The binder covered a largely helical surface of an alkylhydroperoxidase from Pseudonocardiaceae, running from a patch rich in aromatic side chains to a polar edge lined with glutamates and serines. All structures and changes in binding described here were predicted by computation, not measured.

Target sequence: MLDPGKGAAFTALGELAKAAEENSSLSSGLRELIKLRCSQLNGCEYCVRLHSAHREEAPELFDNLPEWRTHPAFTGRERAALALAEAVTLVHAGQVSRPLLEAAMREFGEAGTRELLWIAIVINSYNRLAISTRFA

Starting minibinder, 66 residues: QSPLNFLFERMHPNFQYSSRITDAMVRVFEREIVRQAERRGASPREARKALREFRRLVREIRRARQ

The predicted pose of the binder on its target:
């Protein structure tokens, strides 16, 4: 049984996670929704439980997250963030399109869009580590 | 080498940058600590230690935000 939490690389991932969210312009609720959605897409059950703990920050959004494209509770701003995070997570199935990136930049600016990308990359790294070591 | 190390390293960023830490969140993380301890065969002593360390972290973060 391989422990995913050992070694210098895991420690460095933790520092990257801190840097990705330190002084963030994004709300805590939106950041957690992104992490939860990426975890759902990757099938990381442990990560889904962990990030679902933030449900009270936006109960209706958390409860309906799989239907974010159509559910009326999600704003255009929230949809742009989730679309970007899904595209990053599913990069093997397609690219992050220019219109999608531009939509995120319209809502969040260059800096906010950069924050969204790094949050998605970081959570995908944790998802991959947990799934690969069968940490459930 | 604690089987709970992965859990602890994930928990710190989840609380440090959250806008608030509710009692409901704390309970979910406490349940996860117990779940992971049981799945990994940790002794009751190890599980209680992990819970105490988690509770200390929560108190420190809440205090820093007052």

Each step mutated the parent, meaning the best design up to that point.

## Step 1: Positions 10 and 17

Mutating arginine 10 to glutamate and tyrosine 17 to methionine, in the binder's first helix, left predicted affinity about level. Glu10 traded a hydrogen bond with the target's His51 for one with Tyr46 and added packing, while Met17 lost contact with target Lys18 and Glu22. The effects may have cancelled.

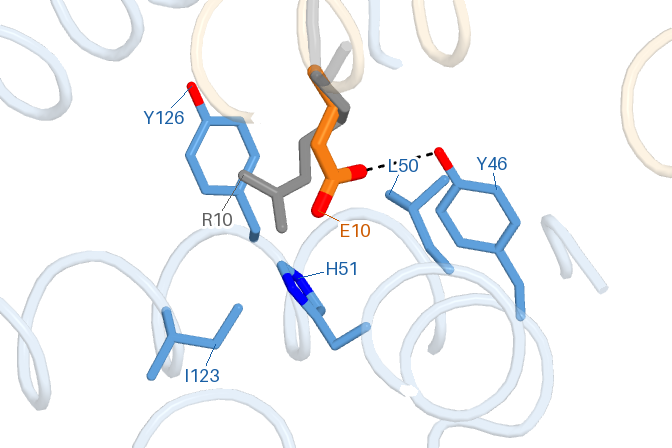
Arginine 10 (gray) to glutamate (orange), with target residues including Tyr46, Leu50, His51 and Tyr126 in blue. Throughout, dashed lines are the polar contacts of just the one model drawn; the description keeps to bonds found in a majority of the models.

## Step 2: Positions 5 and 6

Asparagine 5 to glutamine with phenylalanine 6 to leucine gave a predicted loss. In the parent, Asn5 hydrogen-bonded to the backbone of target Gly5, and Phe6 nestled among the target's Phe10, Tyr46, Tyr126 and Phe135. Leucine may have underfilled this aromatic pocket, but the variant could not be placed reliably.

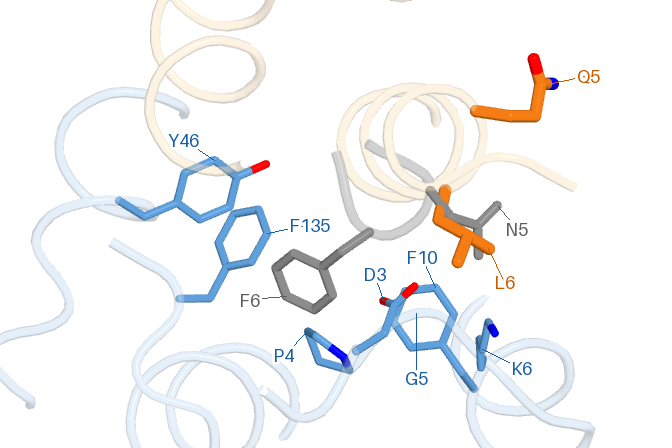
Asparagine 5 to glutamine and phenylalanine 6 to leucine, overlaid on the parent's pose near target Gly5, Phe10 and Phe135.

## Step 3: Position 32

Predicted affinity decreased sharply on changing glutamate 32 to aspartate. From the binder's second helix, the glutamate had rested against target Tyr46 and formed a salt bridge with Arg49. Aspartate, one carbon shorter, perhaps lacked the reach, though its placement was uncertain.

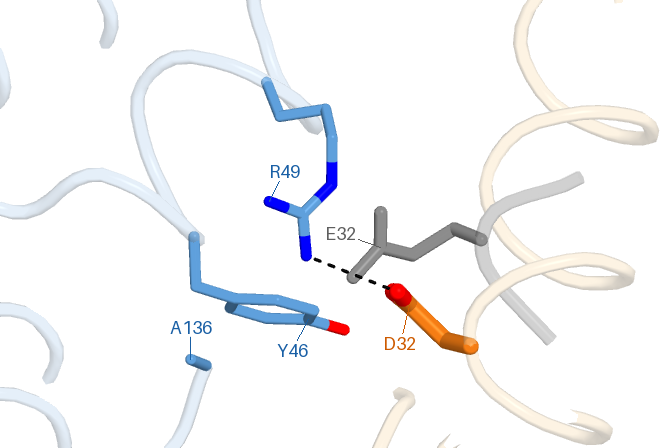
Glutamate 32 to aspartate, beside target Tyr46 and Arg49.

## Step 4: Positions 19 and 29

Serine 19 to histidine plus phenylalanine 29 to isoleucine made a poorer predicted binder. The loop serine had hydrogen-bonded to target Ser28 and Glu57, and the ring had covered target Leu50 and Ala53. With no dependable model of the variant, either mutation could have been responsible.

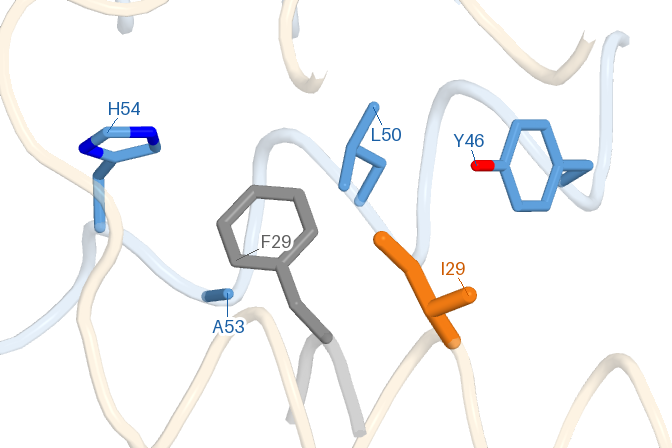
Phenylalanine 29 to isoleucine, near target Leu50 and Ala53.

## Step 5: Positions 18 and 39

The design with serine 18 to proline and arginine 39 to lysine was inferior by the score. Ser18 had hydrogen-bonded to target Ser28 and Glu57, while Arg39 had touched target Ala136. Proline lacks a hydroxyl and stiffens loops, a possible cause, but the new binding geometry remained unclear.

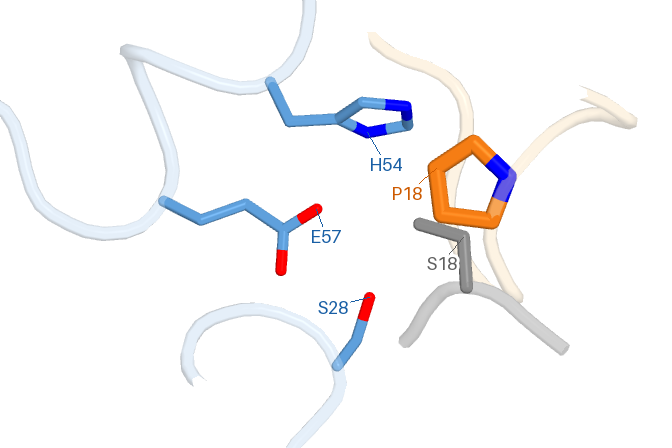
Serine 18 to proline, with target Ser28, His54 and Glu57.

## Step 6: Position 25

With methionine 25 mutated to phenylalanine, predicted affinity was lower. The flexible methionine had lain against target Ala53 and His54, where a rigid ring may have fitted less easily. No trustworthy pose emerged to confirm this.

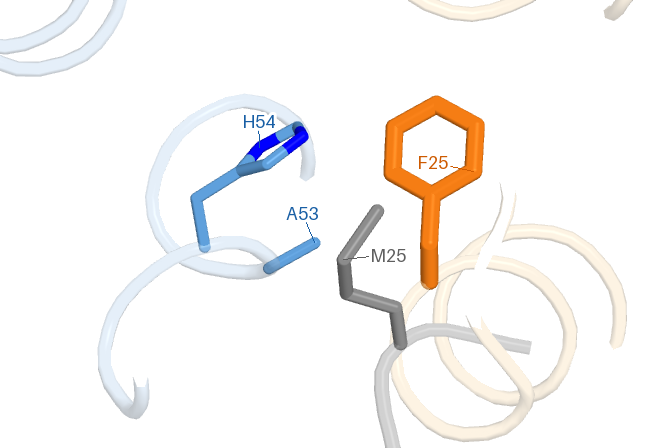
Methionine 25 to phenylalanine, by target Ala53 and His54.

## Step 7: Position 10

Arginine 10 to glutamine produced a large predicted gain and was carried forward. Gln10 hydrogen-bonded to target Tyr46 instead of His51, kept contact with Tyr126 and also reached Leu50. Nearby, binder Asn14 gained a hydrogen bond to target His54.

A neutral amide probably suited this partly hydrophobic site better than a charge, which is costly to bury. Glutamate had made similar contacts in step 1 without a predicted gain, although a second mutation clouded that comparison.

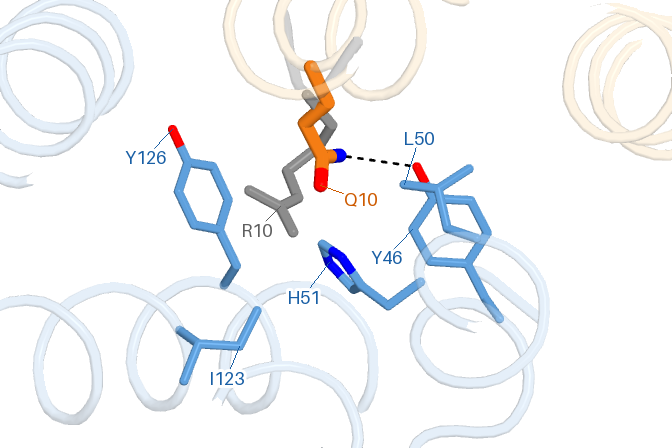
Arginine 10 to glutamine, among target Tyr46, Leu50, His51 and Tyr126.

## Step 8: Positions 13 and 14

After proline 13 to asparagine and asparagine 14 to isoleucine, predicted affinity increased, and both joined the parent. Asn13 hydrogen-bonded to target Glu21, which proline had only grazed. Ile14 gave up the bond to target His54 but packed against the target's Glu32, Leu50 and His51. Binder Tyr17 and Ser18 gained hydrogen bonds to target Glu22 and His54, respectively, while Ser19 lost its bonds to target Glu57. Either mutation, or both, may have helped.

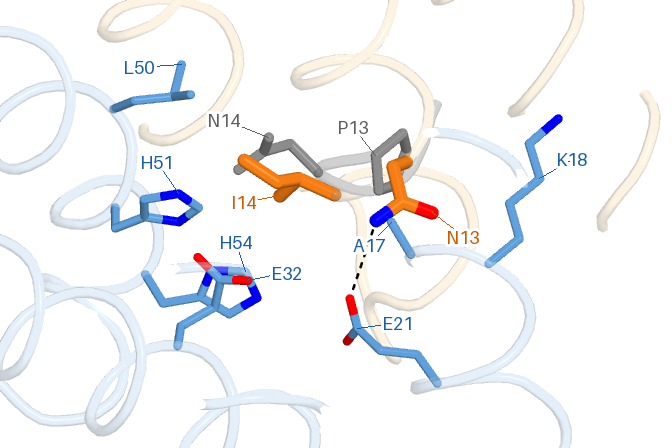
Proline 13 to asparagine and asparagine 14 to isoleucine, near target Glu21, Glu32, Leu50 and His51.

## Step 9: Positions 28 and 35

Valine 28 to histidine with arginine 35 to leucine made little difference to predicted binding, so the parent stayed. His28 kept contact with target Ala53, reached Ser52 and hydrogen-bonded to the Arg49 backbone. Leu35 removed a positive charge beside that arginine, but binder Arg39 moved close to it, possibly restoring the repulsion.

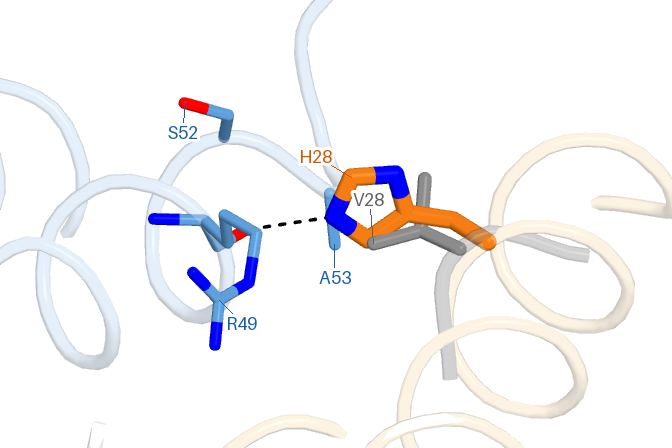
Valine 28 to histidine, with target Arg49, Ser52 and Ala53.

## Step 10: Positions 19 and 36

Serine 19 to lysine and glutamine 36 to phenylalanine brought a large predicted loss. Lys19 lost the backbone hydrogen bond to target Ser28 and found no lasting partner, whereas Phe36 lay against target Phe135 as glutamine had. This suggested a loosened loop, although neither mutation was tested alone.

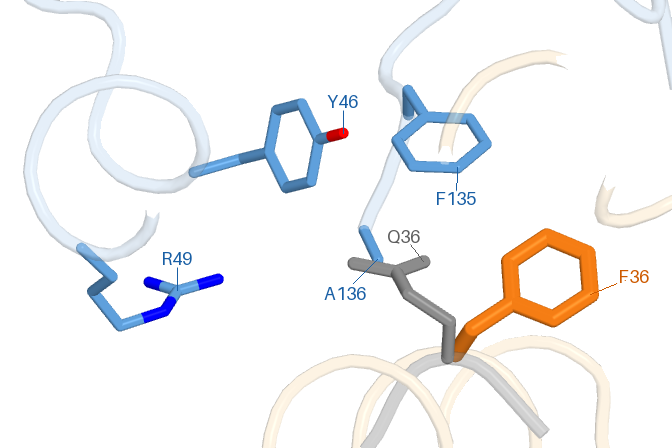
Glutamine 36 to phenylalanine, near target Phe135 and Ala136.

## Step 11: Positions 19 and 35

Combining serine 19 to glutamate with arginine 35 to leucine left predicted affinity essentially unchanged. Glu19 preserved the backbone bond to target Ser28 and added contact with Ser27. Perhaps offsetting this, Leu35 scarcely reached target Arg49, binder Arg39 again approached that like charge, and Tyr17 lost its bond to target Glu22.

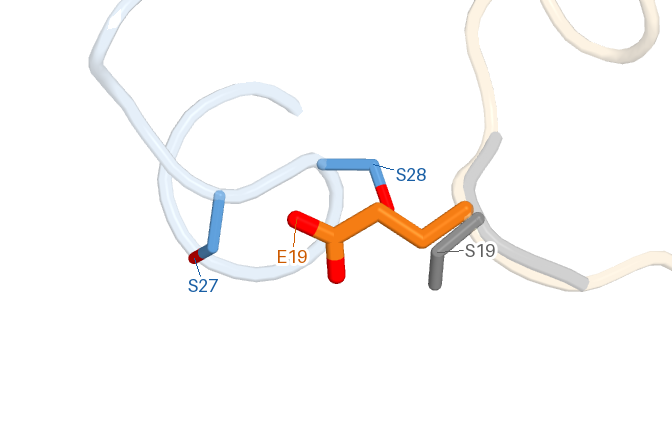
Serine 19 to glutamate, beside target Ser27 and Ser28.

## Step 12: Positions 7 and 35

Leucine 7 to methionine plus arginine 35 to lysine roughly tied with the parent by the score. Met7 touched target Phe135 as well as Tyr46, while lysine retained the positive charge near target Arg49. The extra packing brought no evident benefit.

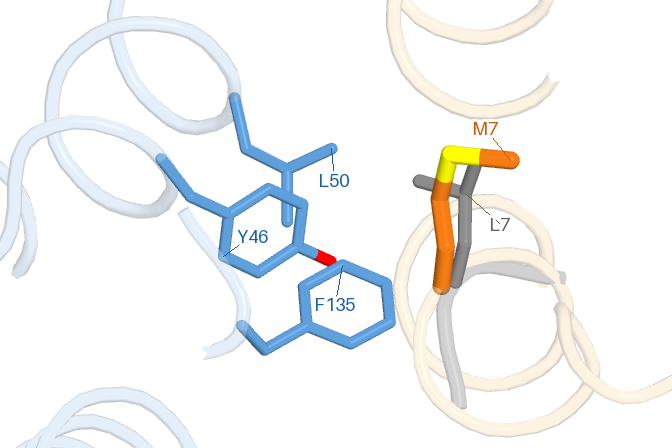
Leucine 7 to methionine, with target Tyr46, Leu50 and Phe135.

## Step 13: Position 25

Methionine 25 to tryptophan yielded a far poorer predicted binder. The modelled pose changed, taking this position from target Ala53 and His54 over to Pro4, Phe10, Leu129 and Thr133. Together with step 6, this suggested that the original site had little room for an aromatic ring.

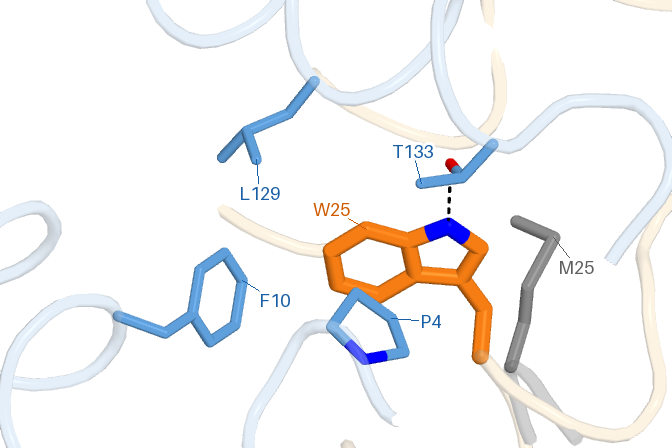
Methionine 25 to tryptophan, with the parent overlaid on the new pose near target Pro4, Phe10, Leu129 and Thr133.

## Step 14: Positions 19 and 57

Serine 19 to glutamate, now paired with leucine 57 to methionine, was superior by the score, and both mutations were kept. Glu19 again held target Ser28 through its backbone and added contact with Ser27. Binder position 57, in the third helix, had no consistent target contact before or after. Since step 11 had shown the same Glu19 contacts without a predicted gain, they did not by themselves explain the result.

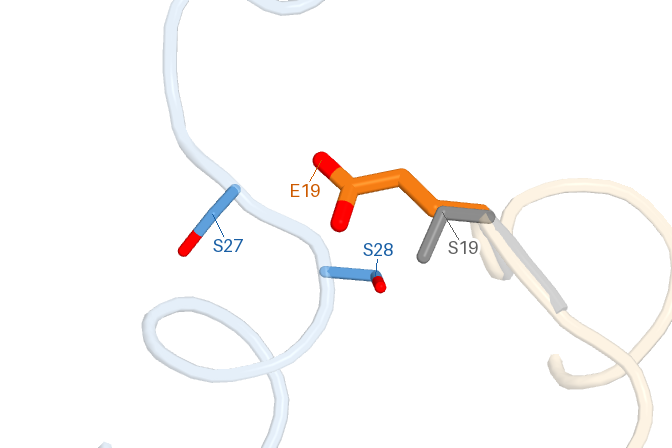
Serine 19 to glutamate, next to target Ser27 and Ser28.

## Step 15: Positions 6 and 39

With phenylalanine 6 to isoleucine and arginine 39 to leucine, predicted affinity was much lower. Ile6 lost contact with target Gly5, Tyr46, Leu129 and Ala130, while Leu39 still met target Ala136. As in step 2, an underfilled pocket was a plausible cause.

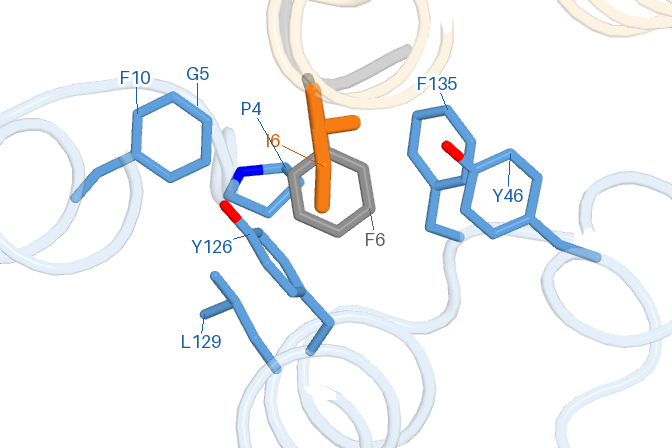
Phenylalanine 6 to isoleucine, among target Phe10, Tyr46, Tyr126 and Phe135.

## Step 16: Positions 17 and 36

Tyrosine 17 to phenylalanine and glutamine 36 to serine led to a predicted loss. Phe17 preserved the ring's packing but had no hydroxyl to offer target Glu22, and the short Ser36 only brushed target Phe135. Either weakened contact could have mattered.

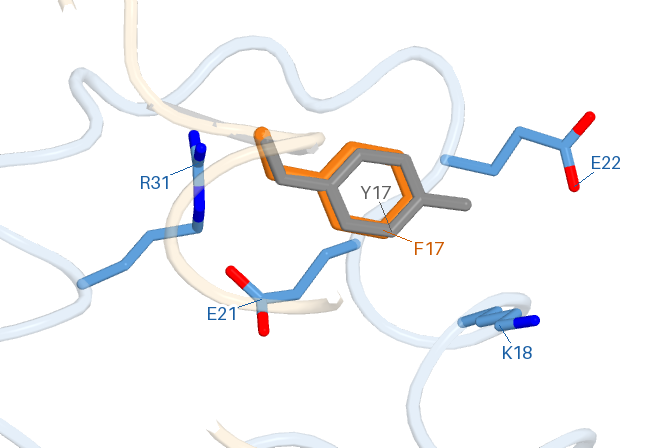
Tyrosine 17 to phenylalanine, with target Lys18, Glu21, Glu22 and Arg31.

## The resulting design

The best design, a far better predicted binder than the start, came from step 14 and carried Gln10, Asn13, Ile14, Glu19 and Met57.

Final sequence: QSPLNFLFEQMHNIFQYSERITDAMVRVFEREIVRQAERRGASPREARKALREFRRMVREIRRARQ

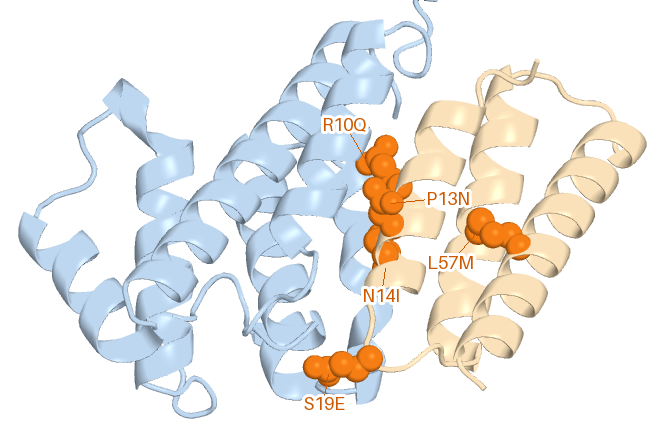
The final complex, with the target pale blue, the binder pale orange and the mutated side chains as orange spheres.

On the binder's first helix, the predictions favored phenylalanine at 6 to fill the aromatic pocket, isoleucine at 14 against target Leu50, and hydrogen-bonding Asn13 and Tyr17 toward the acidic edge. Neutral glutamine at 10 was the one predicted gain traced to a single mutation. In the loop, they favored serine at 18 and a residue at 19, such as glutamate, that kept the backbone bond to target Ser28. On the second helix, they favored flexible Met25 and aromatic Phe29 over target Ala53, with a glutamate at 32 long enough to reach target Arg49.

The clearest things to avoid were aromatic bulk at binder position 25 and aspartate at 32. On the less direct evidence of paired mutations, the predictions also disfavored smaller aliphatic residues at 6, proline at 18 and lysine at 19.